Designing a minibinder against a DNA polymerase thumb domain-containing protein

The target is a DNA polymerase thumb domain-containing protein from the Acinetobacter calcoaceticus/baumannii complex.

Target sequence: CFVDFTAYEKNFDLEKVGQQMRQQIWKWLGLPVCVGIGRSKTEAKIANHIAKKNPGFNSVCDLVNMDPCNKEYYFAQIDVSEVWGVGRKHSKKLQSMGINTVLDLACAEPREMQKRFSIVMARTINELQGISCLEIEDTPPSKKQII

Starting binder: MRRVRLYILITPKDRNLSAKDVEFDDETIEELEDFAESVVTYIVRDENGPRVELFFELKGLEGIPDAFQFALDQMKKYGADELEIFIVINEESQ

Modelled complex:
Amino acid sequence: CFVDFTAYEKNFDLEKVGQQMRQQIWKWLGLPVCVGIGRSKTEAKIANHIAKKNPGFNSVCDLVNMDPCNKEYYFAQIDVSEVWGVGRKHSKKLQSMGINTVLDLACAEPREMQKRFSIVMARTINELQGISCLEIEDTPPSKKQII
Amino acid sequence: MRRVRLYILITPKDRNLSAKDVEFDDETIEELEDFAESVVTYIVRDENGPRVELFFELKGLEGIPDAFQFALDQMKKYGADELEIFIVINEESQ
């Protein structure tokens, strides 16, 4: 009997890795931390926020393997200002357009938002949908090393 | 094939850090090459002070422990008041 070990190992490994990181940080530094897991950096930051605000996650939130309805539930409760790269000015402009939550932004039309803001905003919307299109090098660096 | 990235954002205890303080020497770069395709380091400053940002593009899931240990070693140099950890996994398929 053959079992698809890859699928089980993948899901188990991600949450387990997150808990192991938390345990090591607590042991070595005495800091409580949360771990966010996603298909993009933007999604992973929202996952981290979900873990911080919802104790049932045990400080690790994996959006890669979360049911879509549950993902929408949490996205609808999070202020759009929590999105990576959405600061005070962008939040006010988004709110004036009726975009108040992470879910609202995730559902916005990327081409229209590109026109109203920037290509970076359009890519951020795609990232909230799990499409990784903001690379490490898209952020203007003050200093970086690449190997 | 799986694309694995690790983002670690550190609020350092040392509030006077500069970009030079977080630079990697050649020996460190060689160590990083064992488990990472790339590492990008930033110091970001705002009204709350400096933050050290470590962004890793890893060769695979097996690189996460090594990248994490590297980040812990960096925190020994300047301390940490807060940490945020993001793991990014996506599939690269044809």
């Amino acid at each position: 009997c053959f079992v698809d070990f890859t699928a089980y190992e993948k899901n188990f490994d991600l949450e387990k890795v997150g808990q192991q990181m938390r345990q090591q940080i607590w042991k070595w530094l005495g800091l409580p931390v949360c771990v966010g897991i996603g298909r993009s950096k933007t999604e992973a930051k929202i996952a981290n926020h979900i873990a911080k605000k919802n104790p049932g996650f045990n400080s690790v939130c994996d959006l890669v393997n979360m049911d879509p309805c549950n993902k929408e539930y949490y996205f609808a409760q999070i202020d759009v200002s929590e999105v990576w790269g959405v600061g005070r000015k962008h939040s006010k402009k988004l709110q004036s357009m009726g975009i108040n939550t992470v879910l609202d932004l995730a559902c916005a039309e990327p081409r229209e938002m590109q026109k109203r803001f920037s290509i970076v905003m359009a890519r951020t919307i795609n990232e909230l949908q799990g499409i990784s299109c903001l690379e490490i090098e898209d952020t203007p660096p003050s200093k970086k090393q690449i190997i | 094939m799986r694309r694995v990235r690790l983002y670690i954002l550190i609020t350092p205890k040392d509030r006077n850090l500069s970009a030079k303080d977080v630079e990697f020497d050649d020996e460190t770069i060689e160590e990083l090459e064992d488990f990472a395709e790339s590492v990008v380091t930033y110091i970001v400053r705002d009204e709350n002070g400096p933050r050290v940002e470590l962004f890793f593009e890893l060769k695979g899931l097996e690189g996460i422990p090594d990248a994490f240990q590297f980040a812990l070693d960096q925190m020994k140099k300047y301390g940490a008041d807060e940490l945020e950890i993001f793991i990014v996994i996506n599939e690269e398929s044809q």

Nothing here is measured: all structures and effects on binding are computed predictions.

The first trial makes the edits D81E and I87G. Binder Asp81 grazes target Leu31, while Ile87 lies against target Met21, Val35 and Ile37 and pairs its backbone with Gly36 and Gly38. This variant is predicted to be a far weaker binder than the starting design. Glu81 still grazes Leu31, and Gly87 keeps the pairing but has no side chain to cover the hydrophobic patch, the likely cost. We keep the start as the working design.

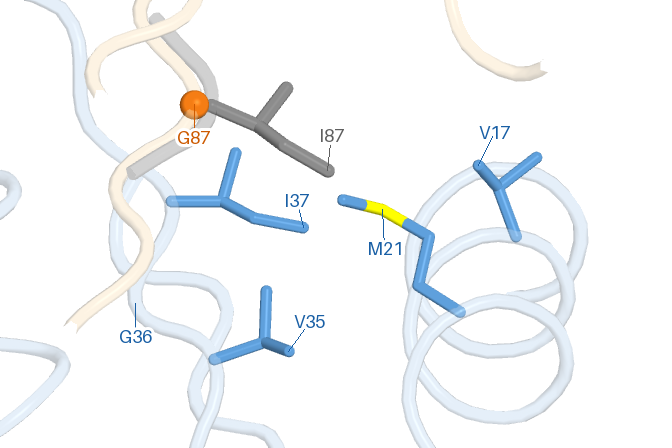
I87G beside target Met21, Val35 and Ile37, with the old side chain gray, the new orange and target residues blue. In every panel, a dashed line is a polar contact in that particular model; some don't hold up in repeat predictions, and the text doesn't count them.

Next come R2I, A80P and I85E. Binder Arg2 has no steady contact and Ala80 brushes target Leu31, while Ile85 rests on target Val35 and hydrogen-bonds through its backbone to Gly36 and Asn48. Under this variant, the modelled interaction is strongly disfavoured. No reliable pose emerges. Burying a charge at 85 is a plausible cause, though the proline could also disturb the fold.

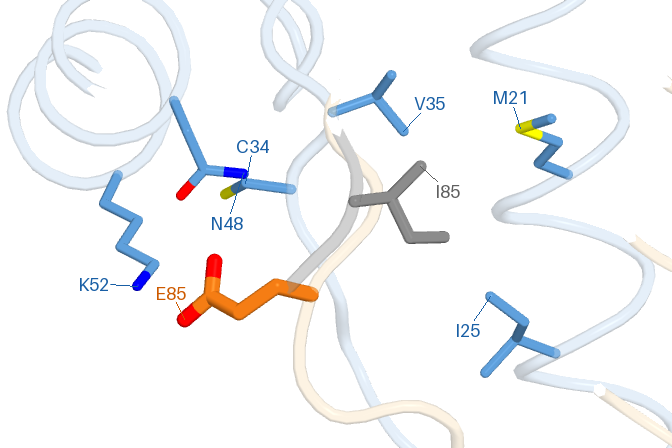
I85E, laid onto the working design's pose, near target Met21, Ile25 and Val35.

Consider P65F with N90Q. Binder Pro65, in the second helix, has no lasting contact, and Asn90 hydrogen-bonds to the backbone of target Arg39. The pair makes predicted binding stronger. Phe65 lies on target Val17, Gln20 and Met21, and Gln90 hydrogen-bonds to Ser132. The ring probably helps by covering more of the target helix, although neither edit is tried alone. Both enter the working design.

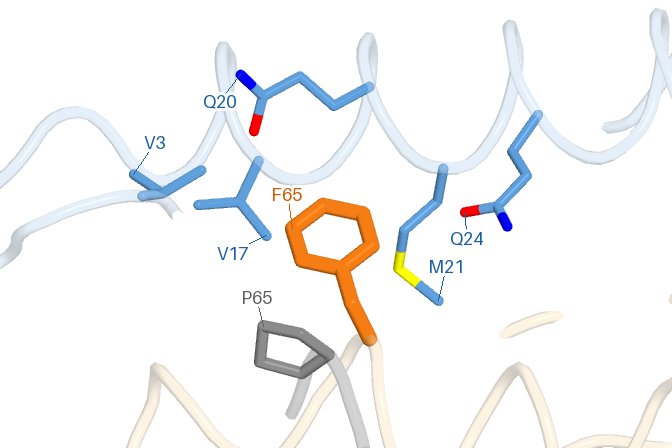
P65F beside target Val17, Gln20 and Met21.

The next trial combines D81L and I87H. Binder Asp81 skims target Leu31, and Ile87 sits on Val35 and Ile37. Adding these edits should make binding much weaker. The binder finds no dependable placement. A polar ring presumably suits the hydrophobic site at 87 poorly, but the leucine may share the blame.

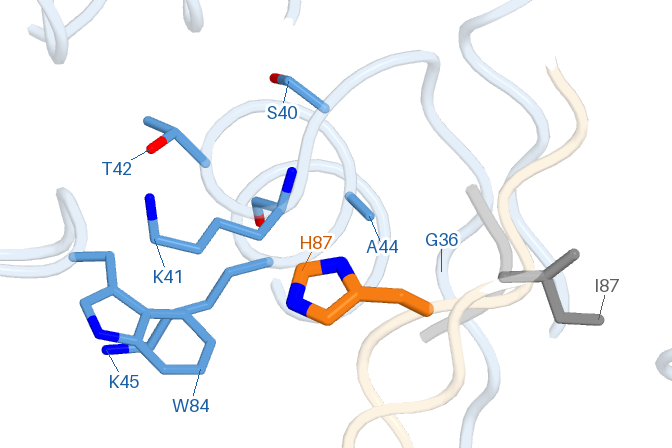
I87H with target Gly36, Ser40, Lys41 and Ala44.

Now take T41S, Y42R and Q90L. Binder Thr41 pairs its backbone with target Ser142 and Lys143, Tyr42 hydrogen-bonds to Glu137 and lies along Pro140 and Pro141, and Gln90 bonds to Ser132. With these alterations, the binder's predicted grip tightens. Ser41 keeps the pairing, and Leu90 only brushes target Arg39 and Ser132. Arg42 forms a salt bridge with Glu137, bonds to the Thr139 backbone and still leans on Pro141. Elsewhere, binder Asp26 and Glu53 gain salt bridges to target Lys143 and Lys41. Better charge matching may explain the gain, though no edit is isolated. All three are carried forward.

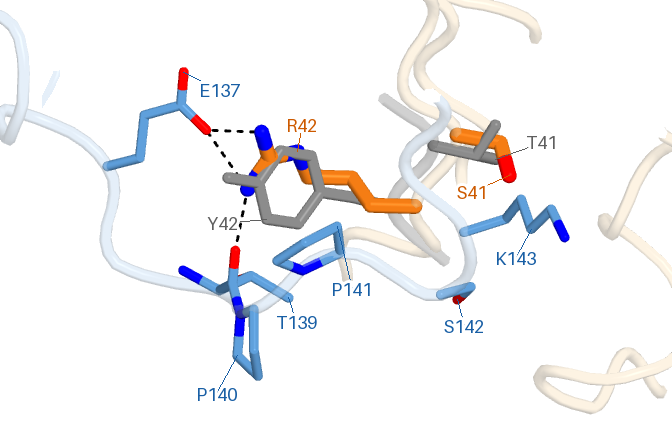
Y42R and T41S beside target Glu137, Thr139, Pro141, Ser142 and Lys143.

We turn to V44I and E84V. Binder Val44 makes no steady contact, while Glu84 forms a salt bridge with target Lys52. Carrying these edits, the binder forms a weaker computed interaction than the working design does. Ile44 also stays clear of the target, and Val84 merely grazes Asn48. Leaving the lysine without its acidic partner is the likeliest cost.

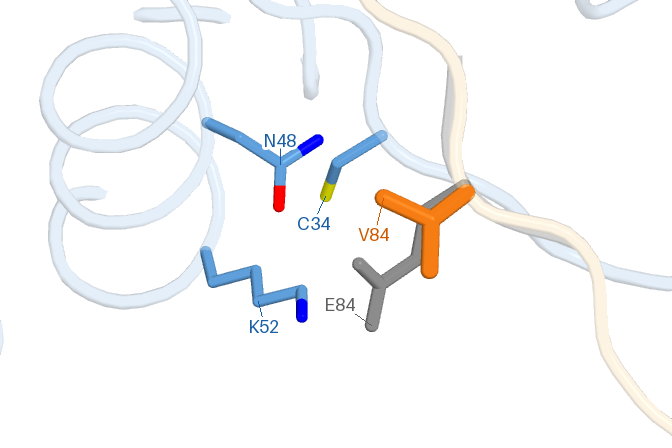
E84V near target Asn48 and Lys52.

The following trial brings F65Q, I85F and V88I. Binder Phe65 covers target Gln20 and Met21, Ile85 now nestles among Met21, Ile25 and Val35, and Val88 touches Arg39 and Ser40. This variant is a much weaker binder by prediction. The pose shifts. Gln65 trades packing for a hydrogen bond to target Gln24, and Ile88 also reaches Lys41. Phe85 loses Val35 and the backbone bonds to Cys34 and Asn48, suggesting that a ring fits badly between the paired strands and the helix.

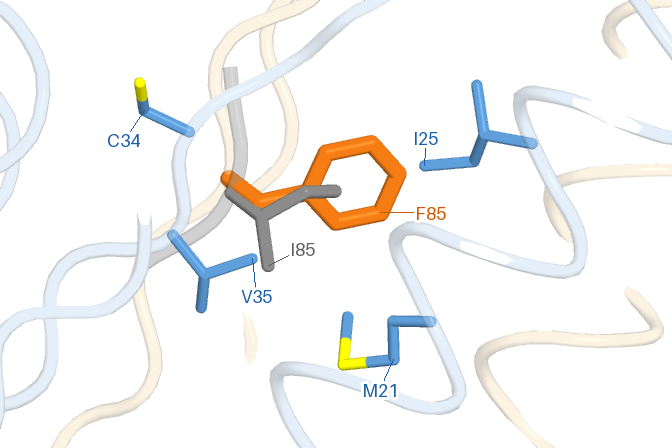
I85F among target Met21, Ile25, Cys34 and Val35.

Next are R5Y, F24W and I87Y. Binder Arg5 brushes target Ser132 and Leu134, Phe24 lies on Lys143 and Gln145, and Ile87 on Val35 and Ile37. Under this variant, interaction is expected to be heavily disfavoured. Tyr5 settles on target Leu134, and Trp24 holds Gln145 but leaves Lys143. Tyr87 keeps the old contacts, adds Met21 and bonds to the Leu14 backbone. Yet the pose moves, perhaps to accommodate the larger rings, so new contacts need not mean a better fit.

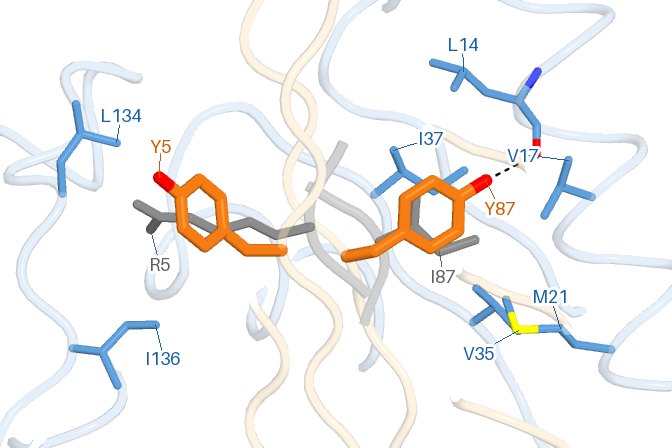
I87Y and R5Y with target Leu14, Met21, Val35, Ile37 and Leu134.

Now consider A19L and F24Y. Binder Ala19 just reaches target Ser142, and Phe24 rests on Lys143 and Gln145. These edits make modelled binding weaker. Leu19 has no steady contact, and Tyr24 gives up the packing, making a backbone hydrogen bond to target Lys144. Neighbouring contacts with Gln145 and Ile147 also go, so the unsubstituted ring may seat this segment better.

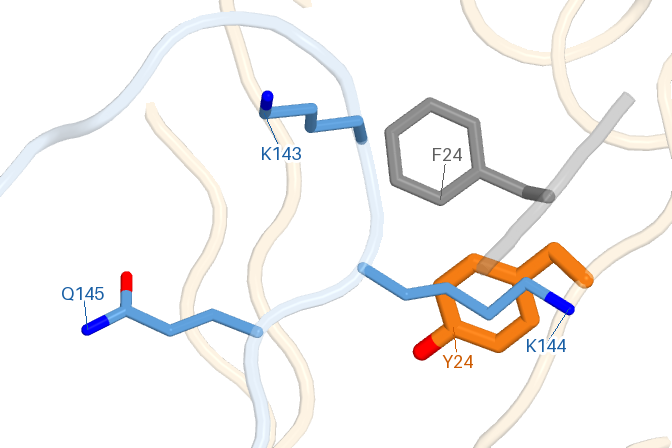
F24Y beside target Lys143, Lys144 and Gln145.

We then try I29M and E37R. Binder Ile29 touches target Gln145 and Ile147, and Glu37 pairs its backbone with Ile147. Adding these edits should leave binding about the same. Met29 retains only Gln145, while Arg37 preserves the pairing, which plausibly tolerates the charge reversal because it uses main-chain atoms. Binder Asp26 loses its salt bridge and Ser41 its pairing, perhaps offset by new contacts from Arg5. The working design stays as it is.

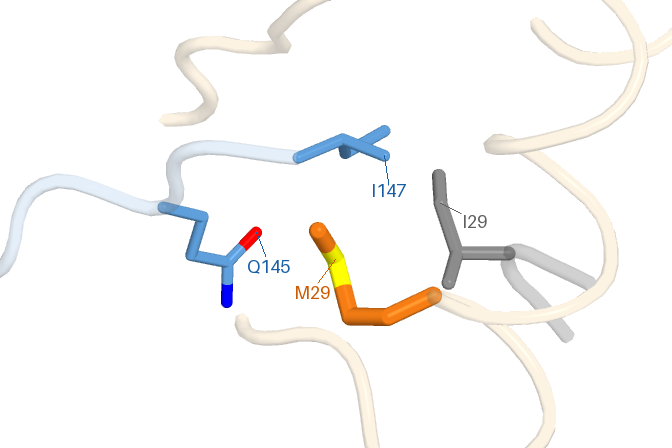
I29M beside target Gln145 and Ile147.

Another trial joins E37S, D81K and I85S. Binder Glu37 pairs with target Ile147, Asp81 grazes Leu31, and Ile85 fills the space by Met21, Ile25 and Val35. So altered, the binder has a far looser predicted grip. Ser37 loses its pairing, and Lys81 remains peripheral. Ser85 keeps only the backbone bond to target Asn48, probably because it is too small and polar to hold the strand against this hydrophobic surface.

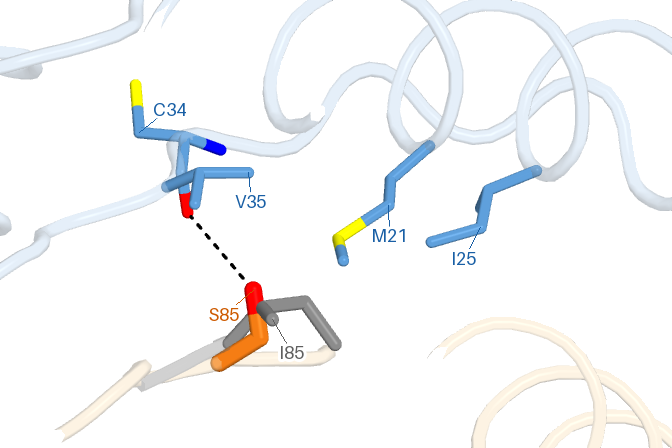
I85S among target Met21, Ile25, Cys34 and Val35.

Take L6I, R42N and I89Q together. Binder Leu6 touches target Met21, Arg42 bridges to Glu137, and Ile89 lies against Leu14 and Val64 while pairing with Gly38. Carrying these edits, the binder is predicted to interact more weakly than the working design. Ile6 nearly leaves Met21, and Asn42 exchanges the salt bridge for a hydrogen bond to target Ser142. Gln89 keeps its contacts but puts an amide among hydrophobic groups. Any of these could contribute.

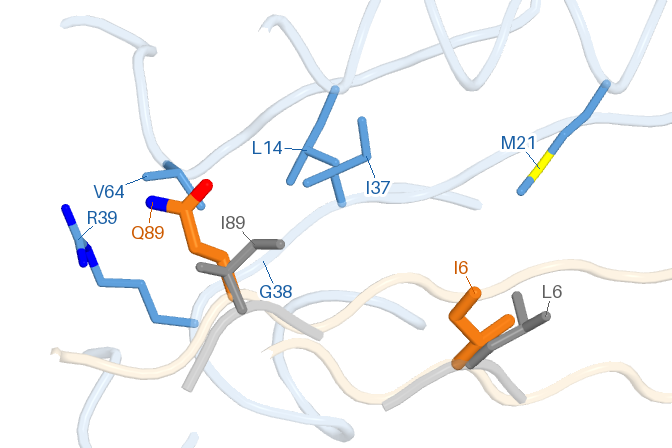
I89Q and L6I with target Leu14, Met21, Gly38 and Val64.

Next come Y7F, D26F and I85M. Binder Tyr7 leans on target Lys41, Asp26 bridges to Lys143, and Ile85 contacts Met21, Ile25 and Val35. This variant is computed to be a far weaker binder. Phe7 adds target Trp84, Phe26 finds no partner, and Met85 loses Ile25, Val35 and the pairing with Cys34. Since the Asp26 bridge also vanishes with I29M and E37R at no net cost, suspicion falls on position 85, where hydrophobicity without isoleucine's branched shape seems insufficient.

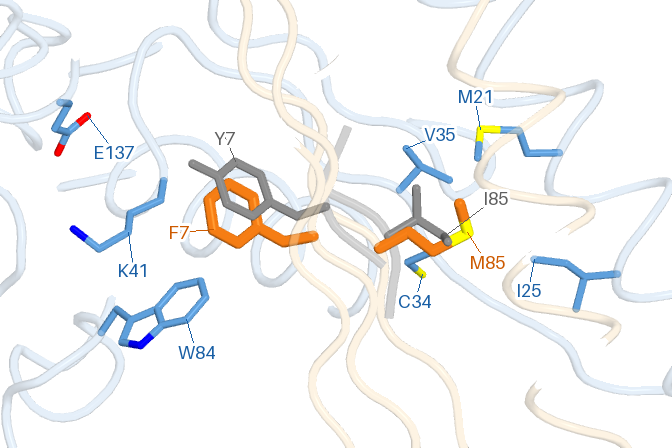
I85M and Y7F with target Met21, Ile25, Val35, Lys41 and Trp84.

Now try L32T, D81E and I87R. Binder Leu32 and Asp81 lightly touch target Ile147 and Leu31 respectively, while Ile87 covers Val35 and Ile37. Under this variant, predicted interaction is sharply disfavoured. No trustworthy pose is found. A long, charged side chain seems ill suited to 87, where smaller and aromatic replacements have also accompanied large losses.

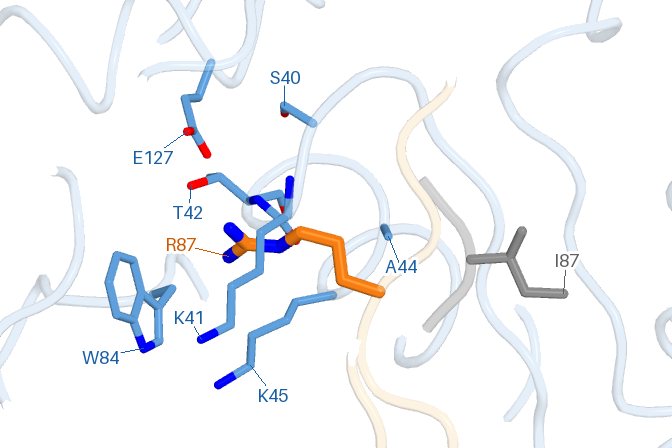
I87R, laid onto the working design's pose, with target Ser40, Lys41, Ala44 and Glu127.

Consider L6D, F24Y and L72V. Binder Leu6 meets target Met21, Phe24 meets Lys143 and Gln145, and Leu72 meets Trp28 and Leu29. The combination makes expected binding much weaker. Val72 keeps its partners, but Asp6 and Tyr24 have no steady contact and the pose moves. Tyr24 again fails to reproduce the phenylalanine's packing, and a charge in the hydrophobic layer by Met21 probably deepens the loss.

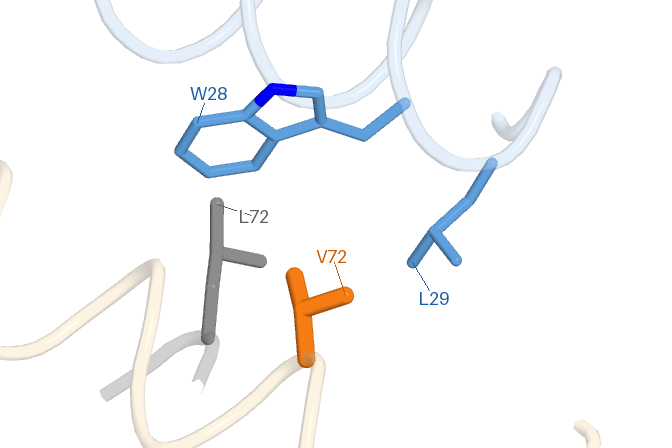
L72V beside target Trp28 and Leu29.

We move to I43W and L90T. Binder Ile43 skims target Thr139 and Ser142, and Leu90 skims Arg39 and Ser132. Adding these edits should weaken binding. Thr90 hydrogen-bonds to the backbone of target Arg39, as the original asparagine does, but Trp43 makes no steady contact and the binder shifts. The bulky indole may displace its strand; the contacts do not settle this.

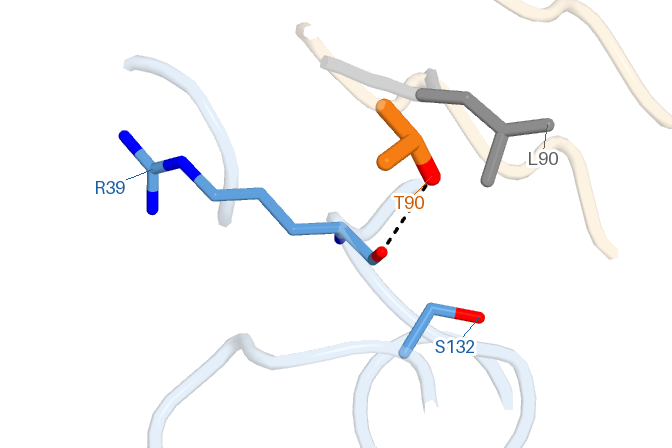
L90T near target Arg39 and Ser132.

Then come A80G and V88L. Binder Ala80 brushes target Leu31, and Val88 sits against Arg39 and Ser40. With this alteration, the modelled grip loosens greatly. Gly80 loses contact, Leu88 moves from target Arg39 to Lys41, and binder Val39 loses its pairing with target Gln145. The local changes hardly explain so large an effect, though with V88I they hint that room at 88 is limited.

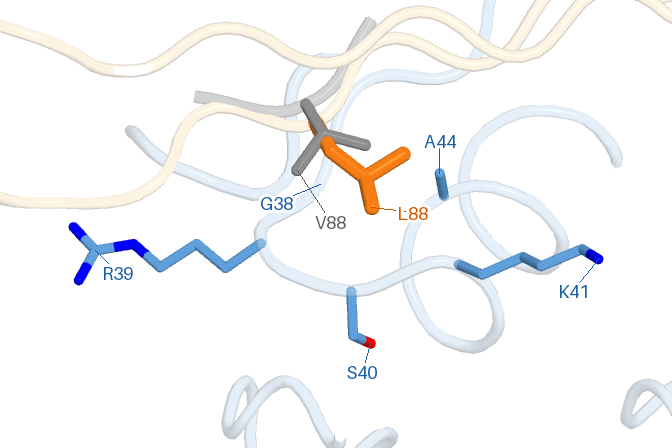
V88L beside target Arg39, Ser40 and Lys41.

Take now V40Q and I43T. Binder Val40 lies between target Pro141 and Lys144, and Ile43 grazes Thr139 and Ser142. Carrying these edits, the binder forms a weaker predicted interaction. Gln40 touches target Ser142 instead, Thr43 loses contact, and nearby contacts with Ile146 and Ile147 disappear. The nonpolar, branched originals may help keep this strand aligned with the target's tail.

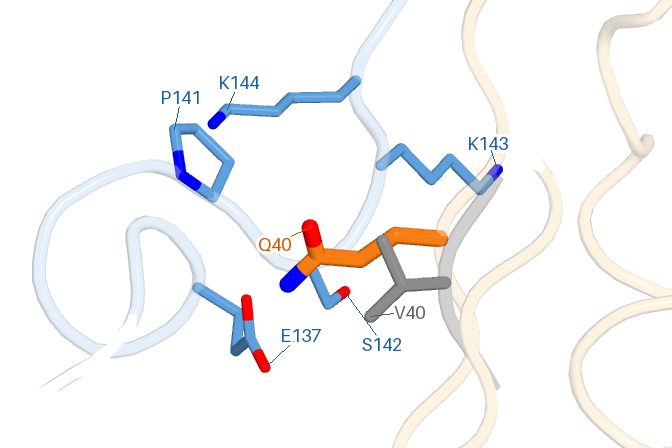
V40Q near target Pro141, Ser142 and Lys144.

The best design overall is the one reached in the fifth trial, with T41S, Y42R, P65F and N90L. It is predicted to bind far better than the start.

Final binder: MRRVRLYILITPKDRNLSAKDVEFDDETIEELEDFAESVVSRIVRDENGPRVELFFELKGLEGIFDAFQFALDQMKKYGADELEIFIVILEESQ

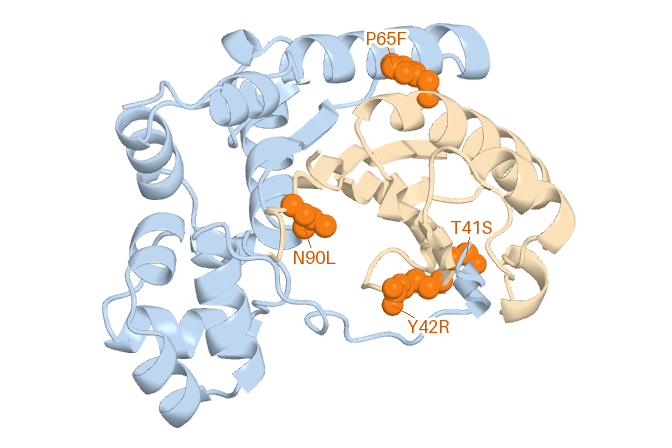
The final complex, with the target pale blue, the binder pale orange and side chains that differ from the start as orange spheres.

The predictions favor a binder that pairs strands with the target in two places. One binder strand follows target Cys34 to Gly38, with isoleucines at 85 and 87 covering Met21, Ile25, Val35 and Ile37. Every replacement at these two positions accompanies a large predicted loss, although always alongside other edits. Valine at 88 and isoleucine at 89 continue this strand, and hydrophobic Leu6, Phe65, Phe68 and Leu72 on the binder cover the adjoining target helix.

The other pairing joins binder residues 37 to 41 with target Ser142 to Ile147, and the predictions favor Phe24 and Val40 in support. Around these contacts they favor complementary charges: binder Arg42 for target Glu137, and binder Glu84 for target Lys52. They argue against charged, polar, undersized or bulky replacements at 85 and 87, a charge at 6, and enlargement at 88. Even methionine at 85 appears to be a poor substitute, so shape seems to matter here as well as hydrophobicity.